# Substitutions in a nanobody designed against an ester cyclase

The target is an ester cyclase from Actinomycetes.

Target sequence: MTAGHTGAEAVYARYLLVLDERRWEDLGAVVHDEVTHDGRLMTREQFADLLREDVATIPDLRYELRALVVDGDHLAARLWFDCTPVRPFRGVDTRGQRVAFAEHAFYELVDGRIRSIESVVDVDAVRRQVQGG

Starting nanobody (VHH), numbered sequentially: EVQLQESGGGLVQAGGSLRLSCAASGRTRSIYLMGWFRQAPGKEREFVAEIIPILNVPYYADSVKGRFTISRDNAKNTVYLQMNSLKPEDTAVYYCAAVKDFDDDSLYWGQGTQVTVSS

Predicted structure:
Amino acid sequence: MTAGHTGAEAVYARYLLVLDERRWEDLGAVVHDEVTHDGRLMTREQFADLLREDVATIPDLRYELRALVVDGDHLAARLWFDCTPVRPFRGVDTRGQRVAFAEHAFYELVDGRIRSIESVVDVDAVRRQVQGG
Amino acid sequence: EVQLQESGGGLVQAGGSLRLSCAASGRTRSIYLMGWFRQAPGKEREFVAEIIPILNVPYYADSVKGRFTISRDNAKNTVYLQMNSLKPEDTAVYYCAAVKDFDDDSLYWGQGTQVTVSS
Repeated sequence: MTAGHTGAEAVYARYLLVLDERRWEDLGAVVHDEVTHDGRLMTREQFADLLREDVATIPDLRYELRALVVDGDHLAARLWFDCTPVRPFRGVDTRGQRVAFAEHAFYELVDGRIRSIESVVDVDAVRRQVQGG
Repeated sequence: EVQLQESGGGLVQAGGSLRLSCAASGRTRSIYLMGWFRQAPGKEREFVAEIIPILNVPYYADSVKGRFTISRDNAKNTVYLQMNSLKPEDTAVYYCAAVKDFDDDSLYWGQGTQVTVSS
């Protein structure tokens, strides 16, 4: 049934499913043993710890893809979040308010697994929503 | 585990349109792929369209490109098949299918919905 989809699309879909389901034990199928995240080299387990902290901060976190561009082993994604942090998020105390914001990320795959991630989270949007609310 | 329920089939004249729905229920969060197959009497089941719902990336059989559109509503765990410019050769039972996560490659089928296109 996966005929017609690229290998990169399959990897990214599985990555988002692992994140949405909190199946950290399955990260090795989609993330390399070592990954560079925003210029910082870390092990896959260190990266999983960052993801666990995201979920601890935002228990209702869900990953919605709004755009995907694939070129060989490179992907660019626009992600959308509409969620309720229960701790300060990226230095912003949301006071239990629901917030919506984007993340734009670039990925590089090596041997069919994510090796590099560079991303920007729209923290200004979060800050504006809590100041306005 | 995962249950699939098709709806929207029926009788339509050639050139007409129908919209099929497939609602997934049960343990749906790990559905990687959803799609449609069809089977005419005396023929093998054939691929029609598929979508990776979390990515919203569709693919189509050549015989339906430009006439059929697959789409999804992730909030309802539902995929749709909009069938336009229907032809008598589109007459078949249409089956929804889903594949769960990559670790067991599970394939689930609905019971099917009849589409009949009259001349």

All structures and binding outcomes here are computed predictions, not measurements.

## Round 1: Y32H + L107R

Binder Y32, in CDR1, rests on target helix residues A10, A13 and L17, while L107, in CDR3, grazes target M1. Computed binding falls sharply from that of the parent, here the starting design. The variant has no reliable pose. A smaller, more polar histidine may cover the nonpolar helix face poorly, although the new charge at 107 could also contribute.

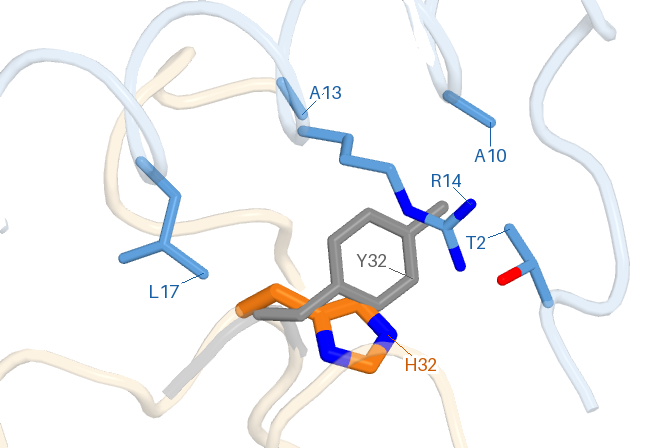
Y32H near target A10, A13, R14 and L17, with the old side chain gray, the new one orange and target residues blue. These views use one predicted model apiece and draw its polar contacts as dashes; the description keeps to bonds found in a majority of the models.

## Round 2: I54N + F102L

In CDR2, I54 lies against target A13, L16 and L17; in CDR3, F102 contacts target R14, V18 and A29. The pair is predicted to be strongly deleterious, and the model cannot place the binder with confidence. Asparagine brings a polar amide to a hydrophobic patch and leucine offers less surface than phenylalanine, so either could be responsible.

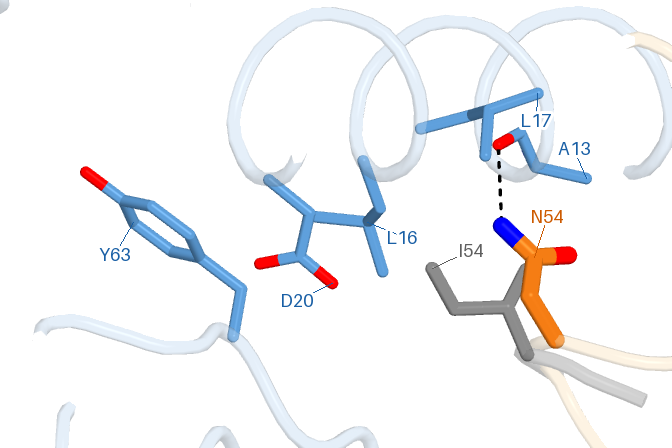
I54N beside target A13, L16, L17, D20 and Y63.

## Round 3: L33M + E50F

Binder L33 (CDR1) touches M1 and T2 in the target's N-terminal loop, and E50 (CDR2) contacts and hydrogen-bonds to target H5. Computed binding goes down. No dependable pose emerges, but phenylalanine cannot make the glutamate's hydrogen bond, which is one plausible cost.

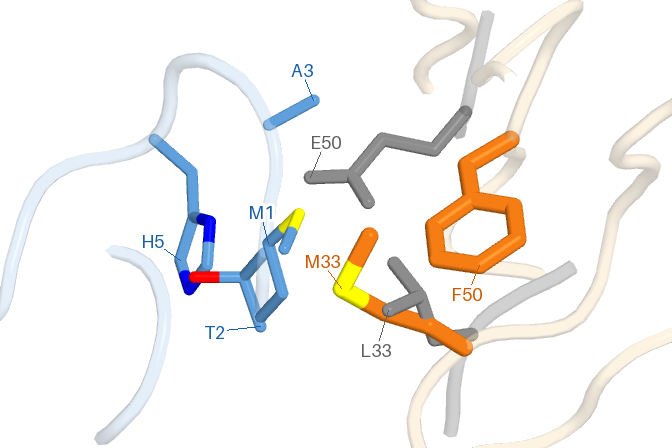
E50F and L33M with target M1, T2, A3 and H5.

## Round 4: L33I + P58T

Binder L33 sits against target M1 and T2, and P58, in CDR2, only brushes target H5. The substitutions are predicted to be beneficial, and this variant becomes the parent.

I33 now contacts target H5, while T58 has no consistent partner. Nearby, binder R29 forms a salt bridge with target E21 but approaches the like-charged R23. Binder Y32 gains a hydrogen bond to target R14, and S30 loses its backbone bond to target E21. The gain may come from a small resettling of the loops and cannot be assigned to either substitution.

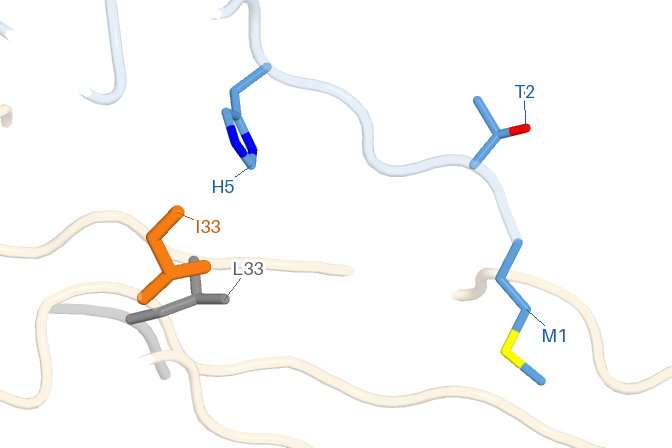
L33I with target M1, T2 and H5.

## Round 5: D101V + F102L

In the parent's CDR3, D101 lies against target R14 and forms a salt bridge with R23, while F102 contacts target D26. Computed binding drops steeply.

V101 keeps the R14 contact without the salt bridge. L102 touches target V18, R23 and D26, and its backbone bonds to R23. Binder Y32 also loses its hold on target R14. Loss of the charge pair, the aromatic ring or both may outweigh the new contacts.

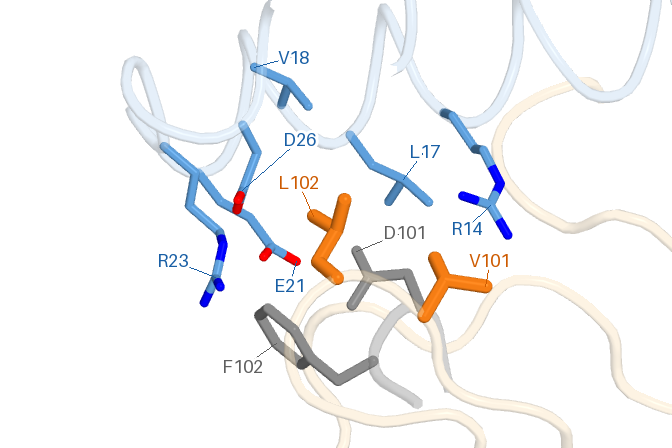
F102L and D101V near target R14, V18, R23 and D26, with the old binder laid onto the new pose.

## Round 6: Y32N + L55V

Binder Y32 covers target A10, A13 and R14 and hydrogen-bonds to R14. L55, in CDR2, nestles among target helix residues E9, Y12 and A13 and strand residue L65. The prediction is strongly deleterious, with no trustworthy pose. Both replacements are shorter and probably leave nonpolar surface uncovered.

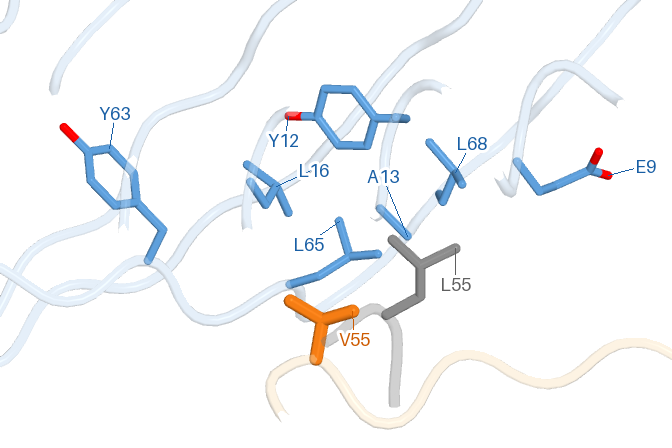
L55V among target E9, Y12, A13, L65 and L68.

## Round 7: E50W + I54T

Binder E50 hydrogen-bonds to the backbone of target G4 and H5 and to the H5 side chain; I54 contacts target A13, L16 and D20. Computed binding goes far down, and the binder's placement is uncertain. A bulky indole cannot replace a carboxylate as a hydrogen-bond acceptor, and threonine makes position 54 less hydrophobic. Either change could explain the loss.

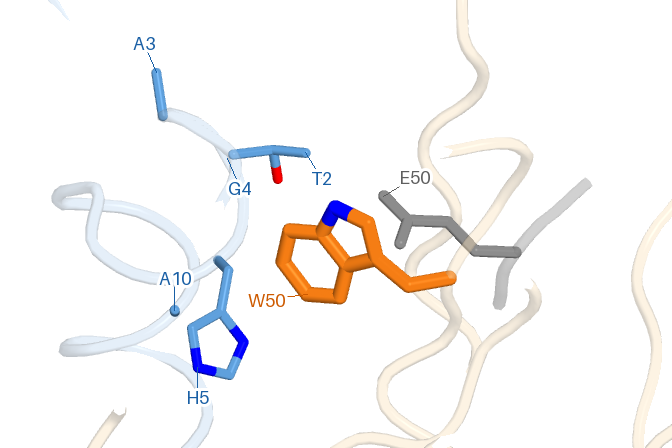
E50W beside target T2, A3, G4, H5 and A10.

## Round 8: Y32R + I52P

Binder Y32 lies over target A10, A13 and R14, and I52, in CDR2, leans on target H5. Together the substitutions are predicted to be highly deleterious. No reliable complex is obtained. Arginine would put a positive charge beside target R14, while proline may distort the backbone leading into CDR2.

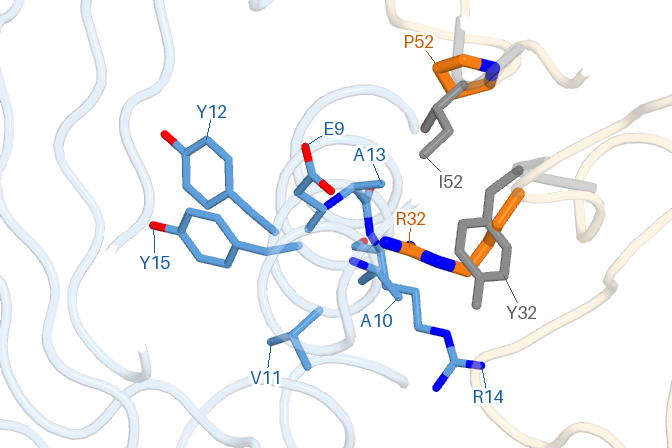
Y32R and I52P near target E9 through Y15, with the variant laid onto the earlier design's pose.

## Round 9: R29S + V57R

Binder R29 (CDR1) pairs with target E21 but sits close to the positive R23, and V57 (CDR2) has no steady partner. Computed binding goes up, and both substitutions pass into the new parent.

R57 forms a salt bridge with target E9, lies against strand residue L68 and hydrogen-bonds to its backbone. S29 makes no lasting contact, and the bond from binder Y32 to target R14 disappears. The long arginine probably helps by linking helix and strand, though relief of repulsion at 29 may share the credit.

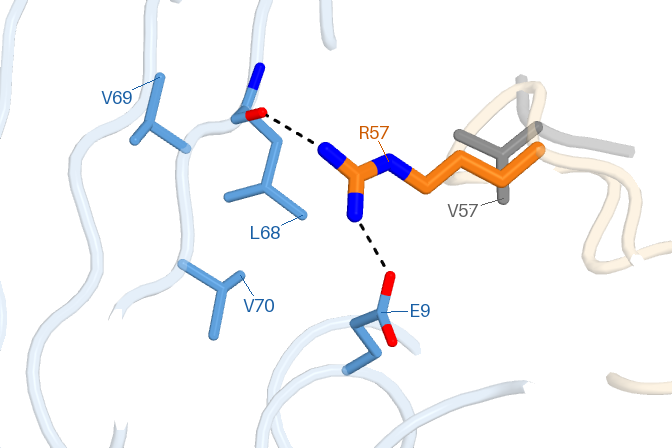
V57R with target E9, L68, V69 and V70.

## Round 10: I33V + E50L

Binder I33 lightly touches target M1 and H5, while E50 hydrogen-bonds to G4 and H5. A large fall in computed binding follows. V33 has no stable contact, L50 merely skims target M1, and binder L55 and R57 lose their packing against target L68. Leucine cannot accept hydrogen bonds, so the loss of the N-terminal anchor is a likely cause.

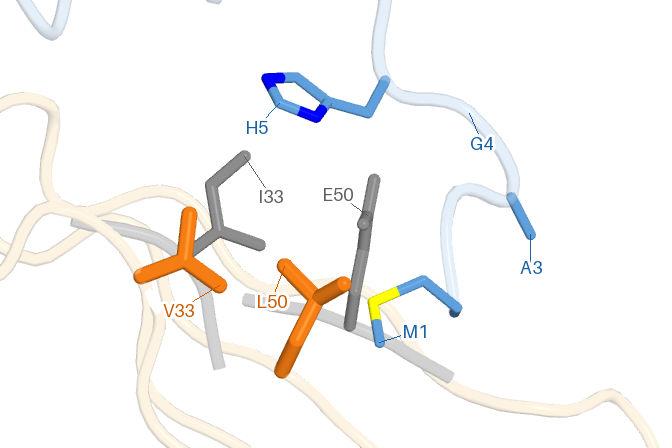
E50L and I33V with target M1, A3, G4 and H5.

## Round 11: Y32A + E50A

Binder Y32 rests on target A13 and R14, and E50 holds target G4 and H5 through hydrogen bonds. This pair is predicted to be severely deleterious and yields no credible pose. Alanine removes both helix coverage and the carboxylate, presumably weakening separate parts of the interface at once.

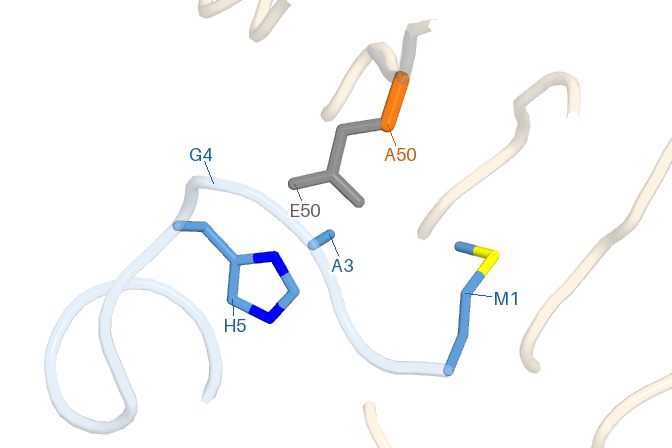
E50A near target M1, A3, G4 and H5, with the variant laid onto the earlier design's pose.

## Round 12: I54R + D101E

Binder I54 covers target A13, L16 and L17, whereas D101 now only grazes target R14. Computed binding goes down markedly.

R54 retains target L16, forms a salt bridge with D20 and bonds to the Y63 backbone. E101 touches target L17 and pairs with R23. These additions do not explain the decline. Position 54 does lose target A13 and L17, suggesting that exposed charge pairs compensate poorly for close hydrophobic packing.

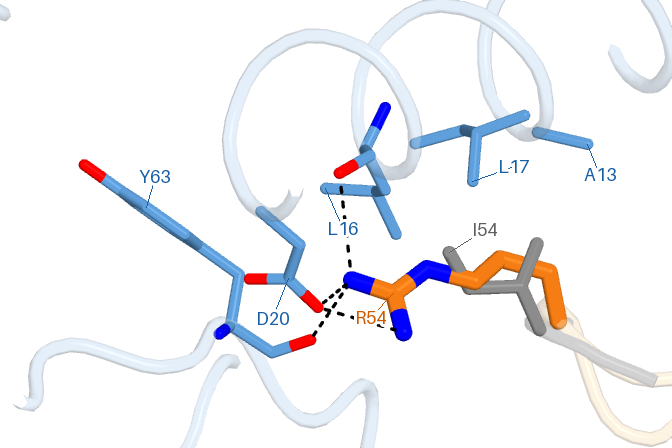
I54R with target A13, L16, L17, D20 and Y63.

## Round 13: R57I + Y59R

Binder R57 bridges target E9 and L68. Y59, also in CDR2, lies along target G4, H5 and E9 and hydrogen-bonds to E9. The outcome is predicted to be strongly deleterious.

I57 makes only glancing contact with target E9 and L68, while R59 touches G4 and bonds to the T2 backbone. Binder E50 also loses its bonds to the target backbone. Removing both polar links to target E9 probably loosens the wider CDR2 network.

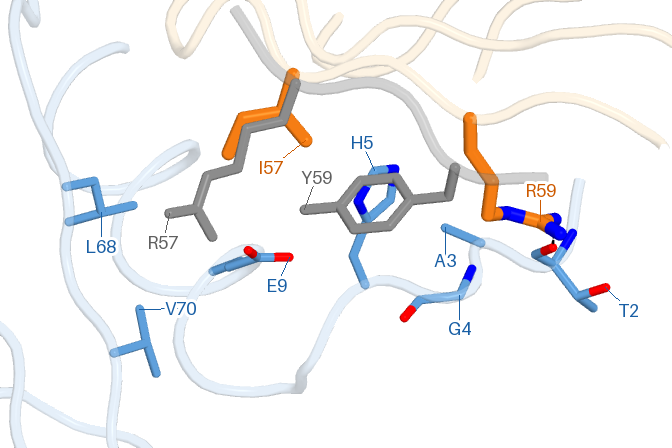
Y59R and R57I with target T2, G4, H5, E9 and L68.

## Round 14: Y32L + D101V

Binder Y32 contacts target A13 and R14, and D101 has only a faint contact with R14. Computed binding rises, making this variant the parent.

L32 spans target A13, R14 and L17, and V101 settles against R14. Binder D103 and D105 gain salt bridges with target R23 and R14, respectively, and S30 regains its backbone bond to target E21. Leucine seems to suit the nonpolar helix face, while valine may let neighboring aspartates engage the arginines. D101V also appeared in round 5, so that predicted loss may reflect F102L or the different parent.

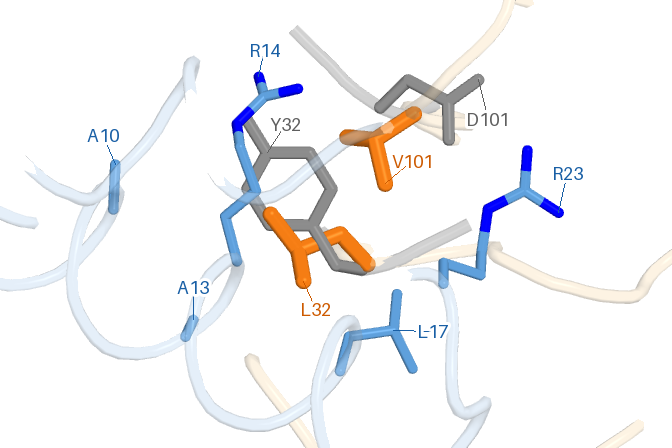
Y32L and D101V with target A10, A13, R14, L17 and R23.

## Round 15: I33R + I54V

Binder I33 brushes target H5, and I54 sits on target A13, L16 and L17. The substitutions are predicted to be deleterious. R33 remains at the margin of H5, while V54 keeps A13 and L16 but no longer reaches L17. Binder E50 also loses its bond to the target G4 backbone. Reduced hydrophobic coverage is a plausible cause, though the arginine may contribute.

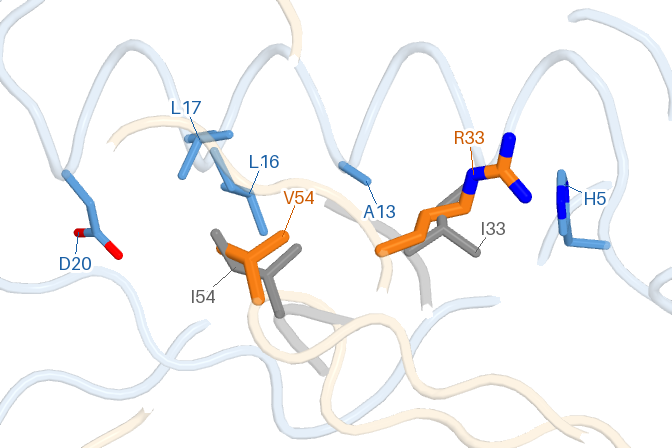
I54V and I33R with target H5, A13, L16, L17 and D20.

## Round 16: R57K + F102L

Binder R57 links target E9 and L68, while F102 contacts target L17, V18, R23 and D26. Computed binding falls substantially.

K57 still touches L68 but makes neither the salt bridge nor the backbone bond, and L102 retains only D26. Binder D103 loses its pairing with target R23. Although both substitutions are conservative, arginine's branched hydrogen-bonding group and phenylalanine's broad ring appear hard to replace.

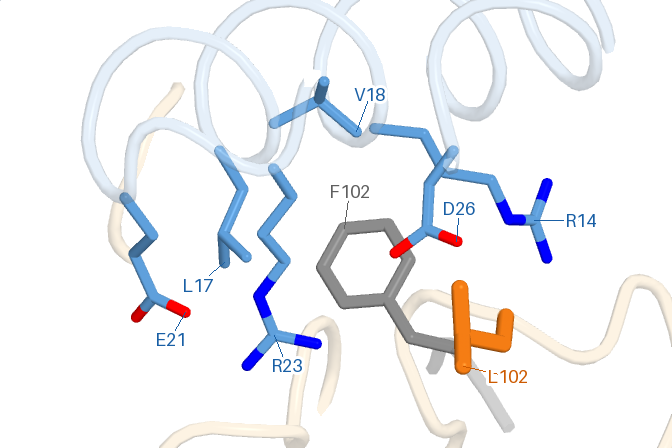
F102L near target L17, V18, R23 and D26.

## Round 17: R57P + F102R

Binder R57 again starts out bonded to target E9 and L68, with F102 against target L17, V18, R23 and D26. The pair is predicted to be strongly deleterious, and no pose is well supported. Proline cannot reproduce the arginine's bonds, and R102 would bring a positive charge near target R14 and R23.

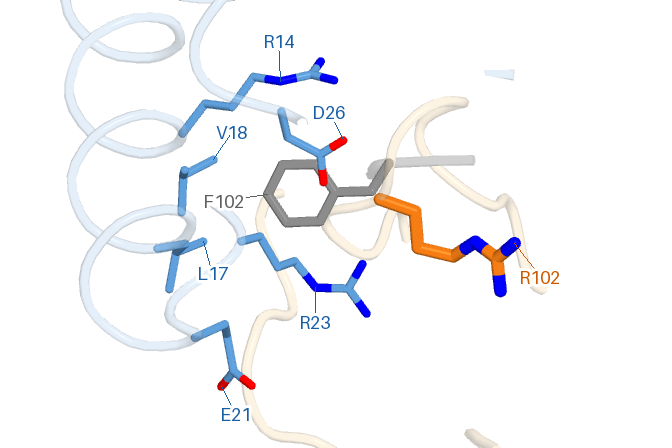
F102R near target R14, L17, V18, R23 and D26.

## The resulting design

The best design is the round 14 variant, carrying R29S + Y32L + L33I + V57R + P58T + D101V. Its computed binding is far above that of the starting design, and its interface is modelled with confidence.

Final sequence: EVQLQESGGGLVQAGGSLRLSCAASGRTSSILIMGWFRQAPGKEREFVAEIIPILNRTYYADSVKGRFTISRDNAKNTVYLQMNSLKPEDTAVYYCAAVKVFDDDSLYWGQGTQVTVSS

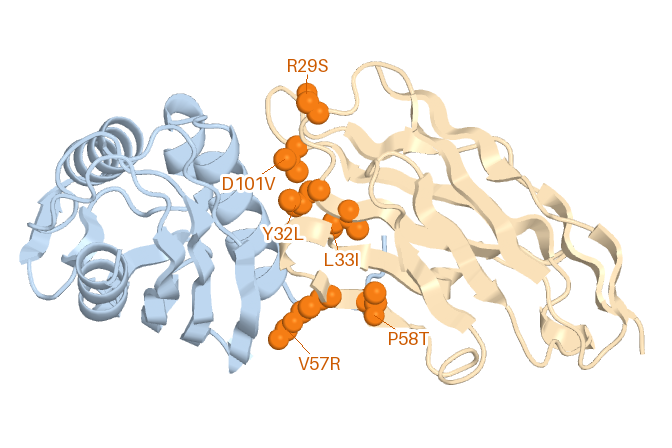
The whole final complex, with the target pale blue, the binder pale orange and side chains that differ from the start as orange spheres.

## What the predictions favor

The predictions favor hydrophobic coverage of the target helix around A13, L16 and L17, supplied by binder L32, I54 and L55. Binder F102 extends this coverage toward target V18 and R23, with V101 against target R14.

Polar anchors surround this patch. A glutamate at binder position 50 holds target G4 and H5, supported by I52. Arginine at 57 and tyrosine at 59 engage target E9, with the arginine also bonding to the L68 backbone. Binder D103 and D105 pair with target R23 and R14, and S30 bonds to target E21.

Because substitutions came in pairs, individual preferences remain inferences. The predictions disfavor polar or very small residues at binder position 32, smaller or charged residues at 54, shortening L55, and replacing E50, R57, Y59 or F102. They also caution against adding positive charge near the target's arginines or trading hydrophobic packing for exposed salt bridges.